Sequence replacements in a minibinder against a bacterial vitellogenin domain-containing protein

The target was a bacterial vitellogenin domain-containing protein, or possibly one domain of it: MYNYISIQPYKIQQNQYIPCQLPQGNRNYTIVDKNKVDHFVSQKEAALPYLTDILIHSNNETQIVETLHIVNSMLDNGVKGIEKMYPVLSRFNNTTSPNIQTYLAGIYRKTQVPDAFGPLIKMLIQNSIRPQTSNFDPNEEIGGAILSYISDRFKNQPQK

The starting design was a 93-residue minibinder: MKTYEEKLDNLVEMIADIIENPTEEKVKEFKKELKEVESEYGVKVPKEFIKALKEGDVEKAVEVLKKNRASISEADYMGIKGYAEGGEALEEQ

The target site was largely helical. It combined hydrophobic residues, including F117, I121, I125, I129, L147 and I150, with the charged K122 and E140 and the loop residues R130, P131 and D137.

All structures and outcomes were computed rather than measured, with each replacement judged by its effect on the predicted interface. Below, residues belong to the binder unless assigned to the target. The starting design could not be placed on the target with confidence.

In trial 1, V12E/E20S ranked lower than the starting design. Both replacements lay in helix 1, but neither design had a reliable placement, so contacts could not explain the decline.

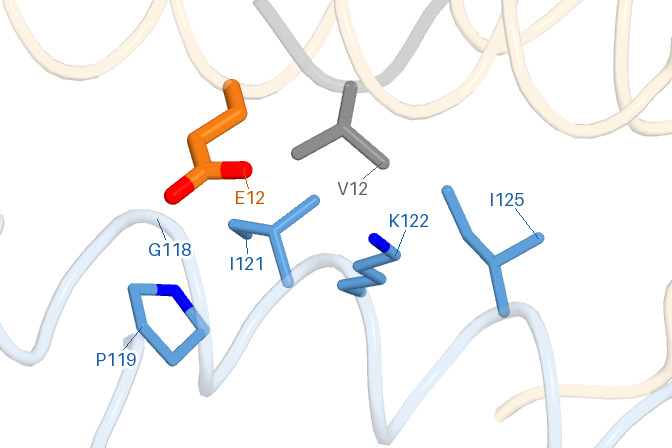
V12E with target I121, K122 and I125, showing the old side chain in gray, the new one in orange and target residues in blue. In every panel, a dashed line is a polar contact in that particular model; a bond that most other predictions lack is treated as absent in the text.

Trial 2 tested I15R/E59L, which also underperformed in silico. Helix 1 gained a charge at a hydrophobic position and helix 4 lost one, while the binding mode stayed unresolved.

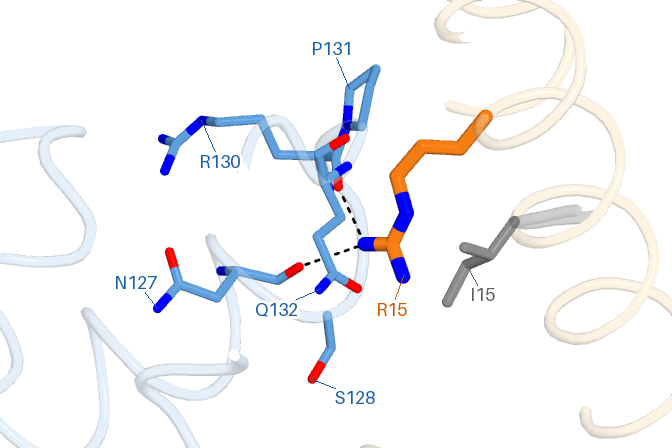
I15R with target N127, S128 and R130, the old binder superimposed on the new pose.

K66R/R69L, in trial 3, was predicted to be harmful. It preserved a positive charge in helix 4 and removed one from the following loop, with no dependable contacts to interpret.

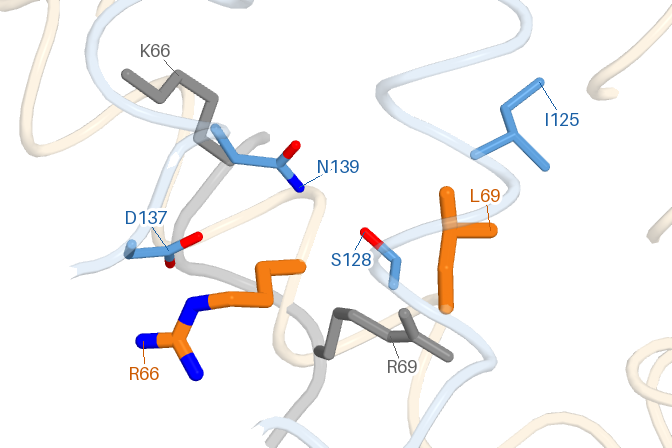
K66R/R69L with target S128, D137 and N139, the old binder superimposed on the new pose.

In trial 4, I19A/N68Y ranked lower. Shortening a hydrophobic side chain in helix 1 and adding an aromatic ring to the loop left the placement uncertain.

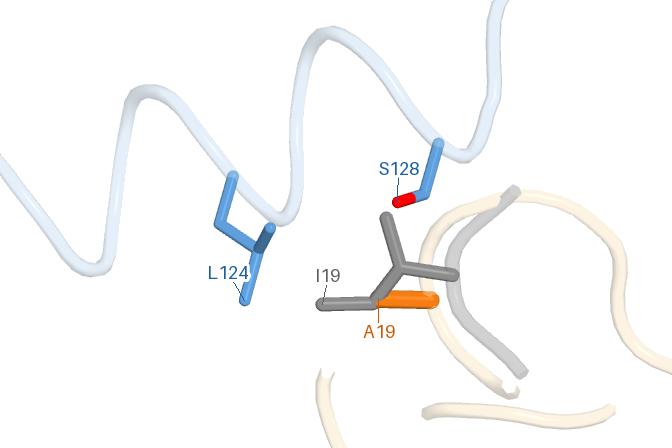
I19A with target L124 and S128, the old binder superimposed on the new pose.

D9E/E74K, in trial 5, made little difference and was not kept. It lengthened an acidic side chain in helix 1 and reversed a charge in helix 5 without yielding a credible complex.

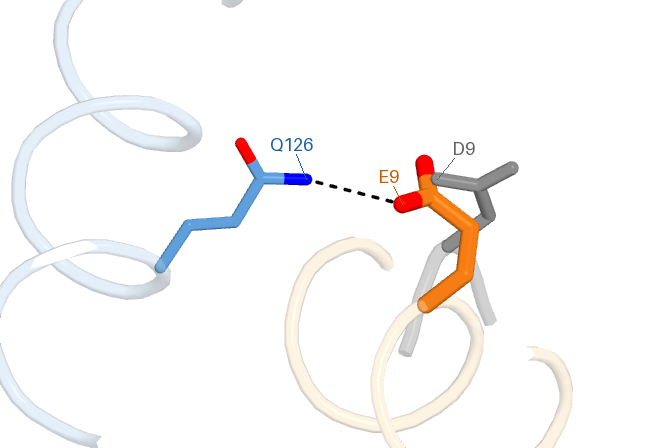
D9E with target Q126, the old binder superimposed on the new pose.

Trial 6 introduced L65F/Y77F, which underperformed the starting design in silico. These phenylalanines in helices 4 and 5 did not settle the binder's position, and the starting sequence remained the best design so far.

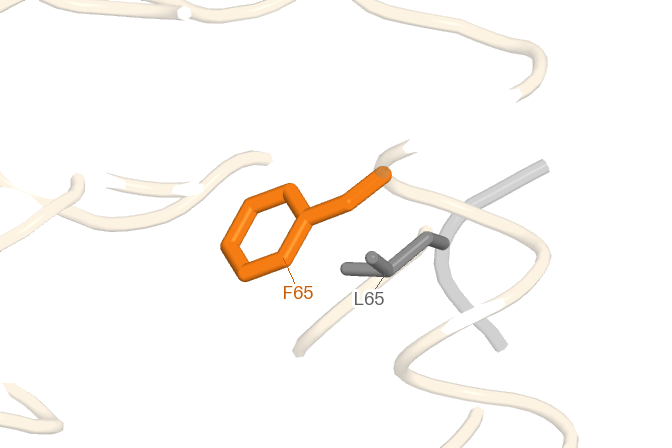
L65F, with the old binder superimposed on the new pose and no target residue near enough to draw.

In trial 7, Y77F/Y83K ranked higher and became the best design so far. The binder now had a defined position, with F77 of helix 5 against target I129 and K83 making no consistent contact. Removing the tyrosine hydroxyl may have suited that nonpolar neighbor. However, Y77F had also been part of the lower-ranked pair in trial 6, and neither replacement was tested alone.

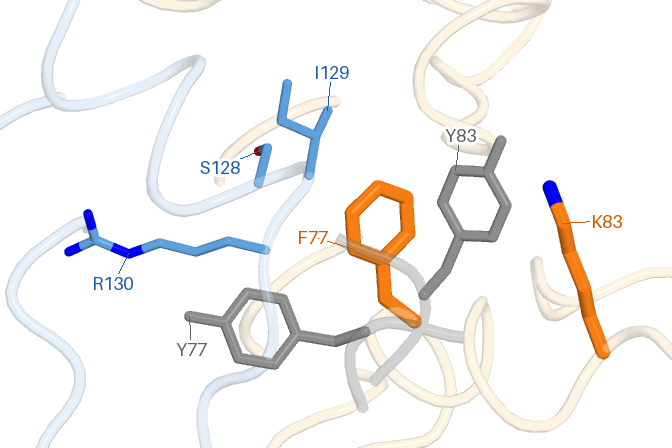
Y77F/Y83K with target S128, I129 and R130, the old binder superimposed on the new pose.

Y4L/E63P, in trial 8, ranked far lower than the best design so far. Y4 had only grazed target I129, as E63 had target L147, yet the variant could no longer be placed reliably. Proline lacks the backbone NH needed for helical hydrogen bonding, so disruption of helix 4 was a plausible cause.

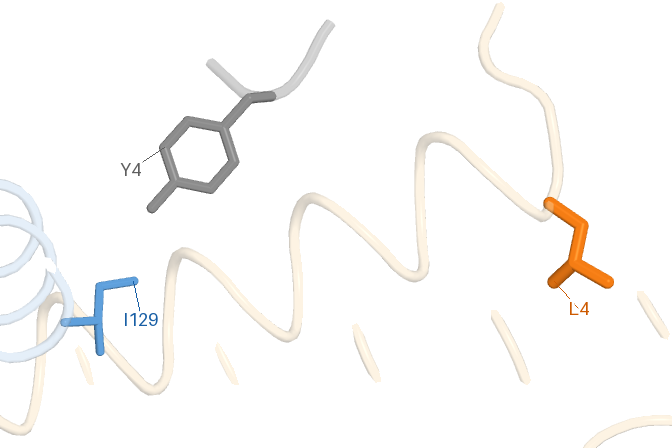
Y4L with target I129, the variant superimposed on the earlier design's pose.

In trial 9, K66A/R69K was predicted to be harmless but offered no gain and was not kept. K66 had formed a salt bridge with target E140, and R69 another with target D137. The binder shifted, leaving A66 in faint contact with target L124, N139 and G143, and K69 with target D137. Neither bridge therefore appeared essential.

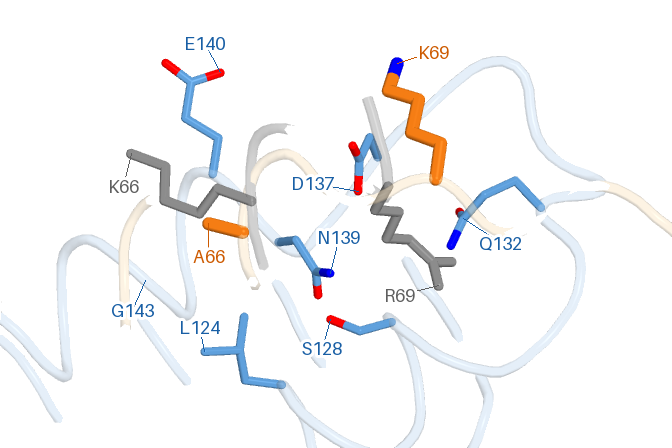
K66A/R69K with target L124, D137, N139, E140 and G143.

Trial 10 tested L8E/A75S, which was predicted to be harmful. L8 in helix 1 had rested against target K122 and Q126, whereas E8 only brushed target Q126 and I129. The binder moved and lost the bridge from K66 to target E140. Position 75 had no stable contact in either form, suggesting that the cost came from exchanging nonpolar packing for a charge at position 8.

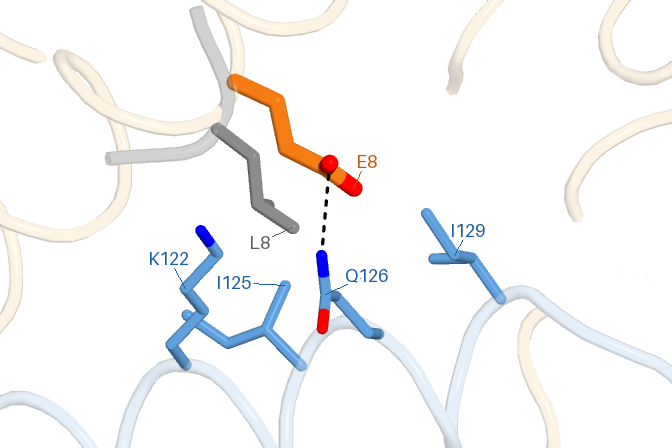
L8E with target K122, I125, Q126 and I129.

V12S/I15L, in trial 11, ranked far higher and was carried forward. In helix 1, S12 retained contact with target I121 and K122 but no longer reached target G118, while L15 met target I121 and I125 as I15 had. Elsewhere, Y4 settled against target I129, E59 met target I150, and A70 formed a backbone-to-backbone hydrogen bond with target R130. Removing two beta-branched side chains may have let the helix seat better, although their contributions were not separated.

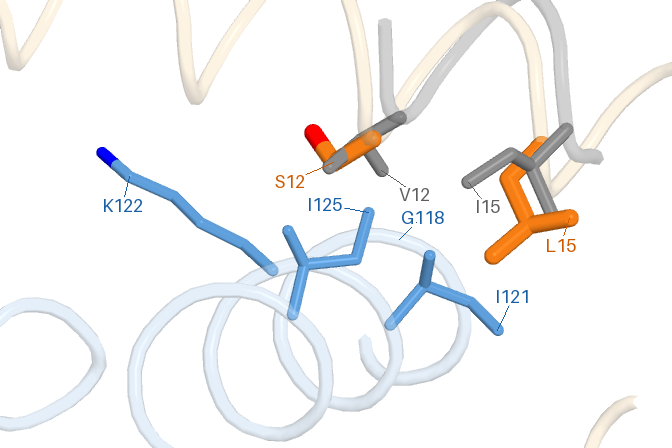
V12S/I15L with target G118, I121, K122 and I125.

In trial 12, the double reversion S12V/F77Y ranked lower. V12 regained contact with target G118, while Y77 lost the packing that F77 now made with target R130. Y4 also stopped packing against target I129, and L65 against target I125 and S128. Added contacts from K66 and R69 evidently did not compensate. The result supported keeping S12 and F77 without showing which mattered more.

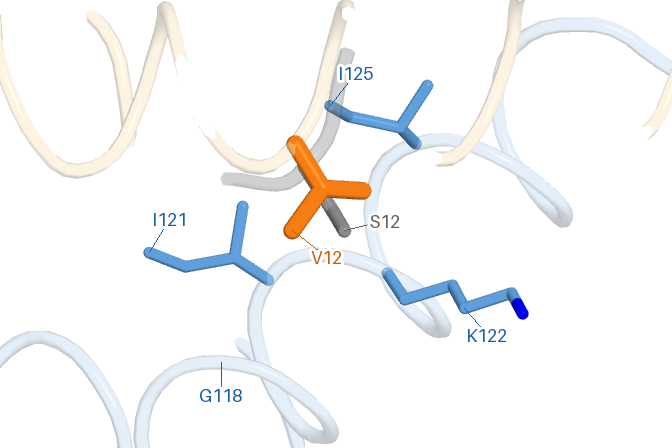
S12V with target G118, I121, K122 and I125.

L11Y/E59A, in trial 13, underperformed severely in silico. L11 had made only marginal contact with target I125, but E59 in helix 4 had lain against target L147 and I150 and formed a salt bridge with target K155. The variant had no trustworthy placement, so crowding by tyrosine and loss of the glutamate's contacts both remained possible explanations.

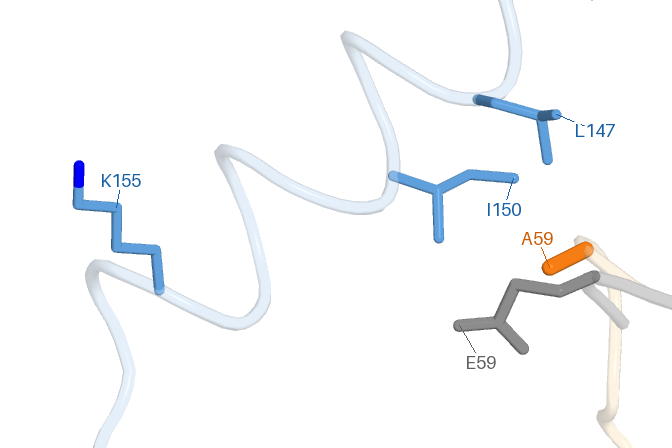
E59A with target L147, I150 and K155.

Trial 14 tested L11M/E20D, which ranked about level and was not adopted. M11 made no persistent target contact. The shorter acid at position 20 traded packing against target F154 for a salt bridge with target R153, while L8 gained contact with target I125 and K66 with target E140. Both helix 1 positions seemed to tolerate conservative changes.

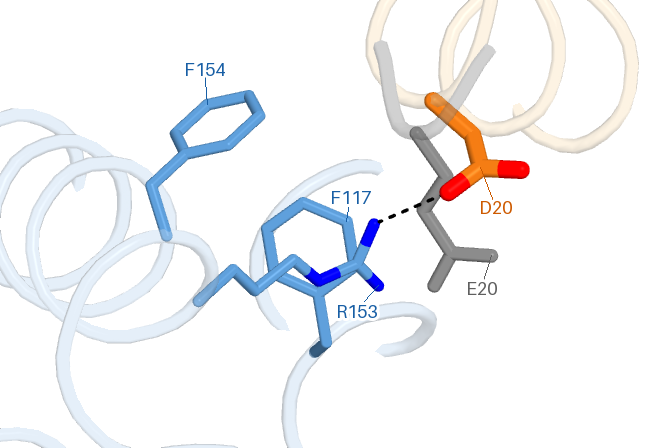
E20D with target F117, R153 and F154.

In trial 15, D9R/A70I was predicted to be strongly harmful. The charge reversal removed the salt bridge from D9 to target K122. In the loop, A70 had fitted against target I129, R130 and P131, whereas the bulkier I70 lay against target S128 and I129, its backbone hydrogen bond moving from target R130 to S128. Despite some new contacts elsewhere, A16, V58 and L65 lost their packing with target F117, I150 and I125, respectively. Charge repulsion, loop bulk or both may have disturbed the fit.

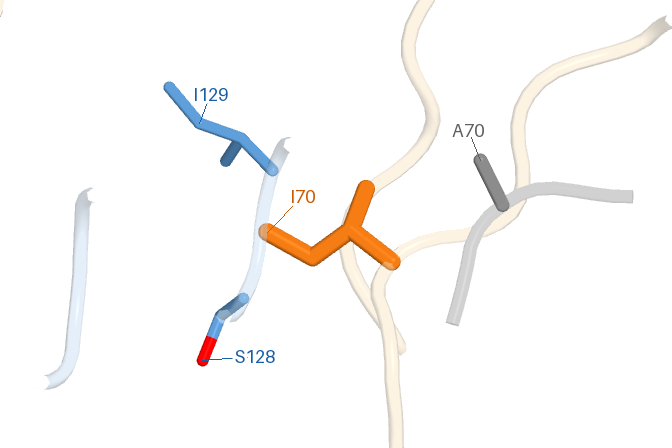
A70I with target S128 and I129, the old binder superimposed on the new pose.

R69K/G79A, in trial 16, outperformed the best design so far in silico and replaced it. R69 had contacted target Q132 and N139 and bridged to target D137, whereas K69 only skimmed target S128 and D137. Position 79 had no regular target contact before or after. L8 gained packing with target I125 and K66 with target E140, but E5 lost a salt bridge, L65 a packing contact and A70 its backbone hydrogen bond. These contacts did not clearly explain the gain. Alanine may have stabilized helix 5, since it favors helices more than glycine does.

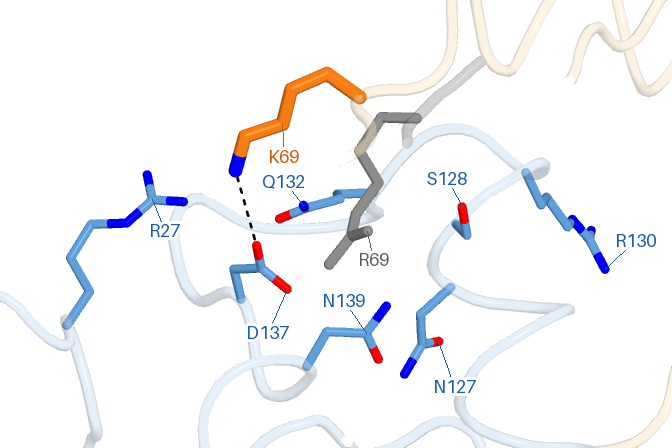
R69K with target S128, Q132, D137 and N139.

In trial 17, E20A/E59G ranked lower and was discarded. A20 lost the glutamate's contact with target F154, and G59 retained only a trace of contact with target L147, where E59 had covered both target L147 and I150. The glutamates probably contributed nonpolar packing through their methylene groups, and glycine may also have loosened helix 4.

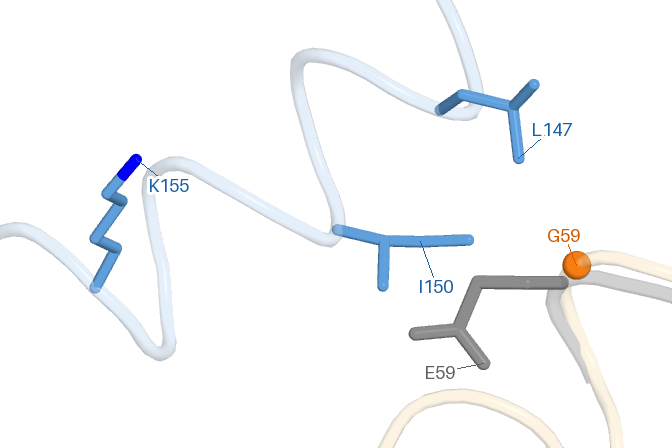
E59G with target L147, I150 and K155.

The best design overall came from trial 16 and carried V12S/I15L/R69K/Y77F/G79A/Y83K. It ranked far higher than the starting design and had a confidently predicted interface.

Its sequence was: MKTYEEKLDNLSEMLADIIENPTEEKVKEFKKELKEVESEYGVKVPKEFIKALKEGDVEKAVEVLKKNKASISEADFMAIKGKAEGGEALEEQ

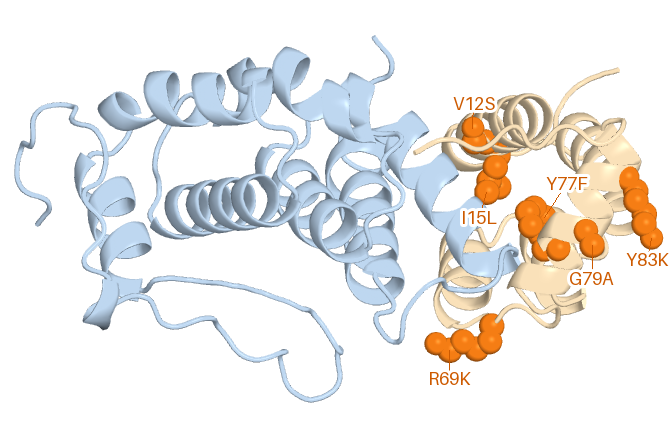
The final complex, with the target in pale blue, the binder in pale orange and side chains differing from the start as orange spheres.

Overall, the predictions favored two helices covering the target's hydrophobic surface. In helix 1, the nonpolar L8, L15, A16 and I19 together covered target F117, I121, I125 and I150, with a small serine at position 12 and the acidic D9 facing target K122. In helix 4, the aliphatic V58, V62 and L65 met target L124, I146, L147 and I150. Glutamates at positions 20, 59 and 63 extended the packing, although aspartate was tolerated at 20. Beyond these helices, N68 hydrogen-bonded to target S128, the small A70 and the nonpolar I72 and F77 lay along target R130 and P131, and E74 paired with target R130. Salt bridges from positions 66 and 69 appeared dispensable.

Because replacements were tested in pairs, the changes to avoid were inferred rather than isolated. The predictions disfavored designs with an acid at position 8, a positive charge at 9, added bulk at 11 or 70, a truncated side chain at 59, proline within helix 4, or a joint return to valine at 12 and tyrosine at 77.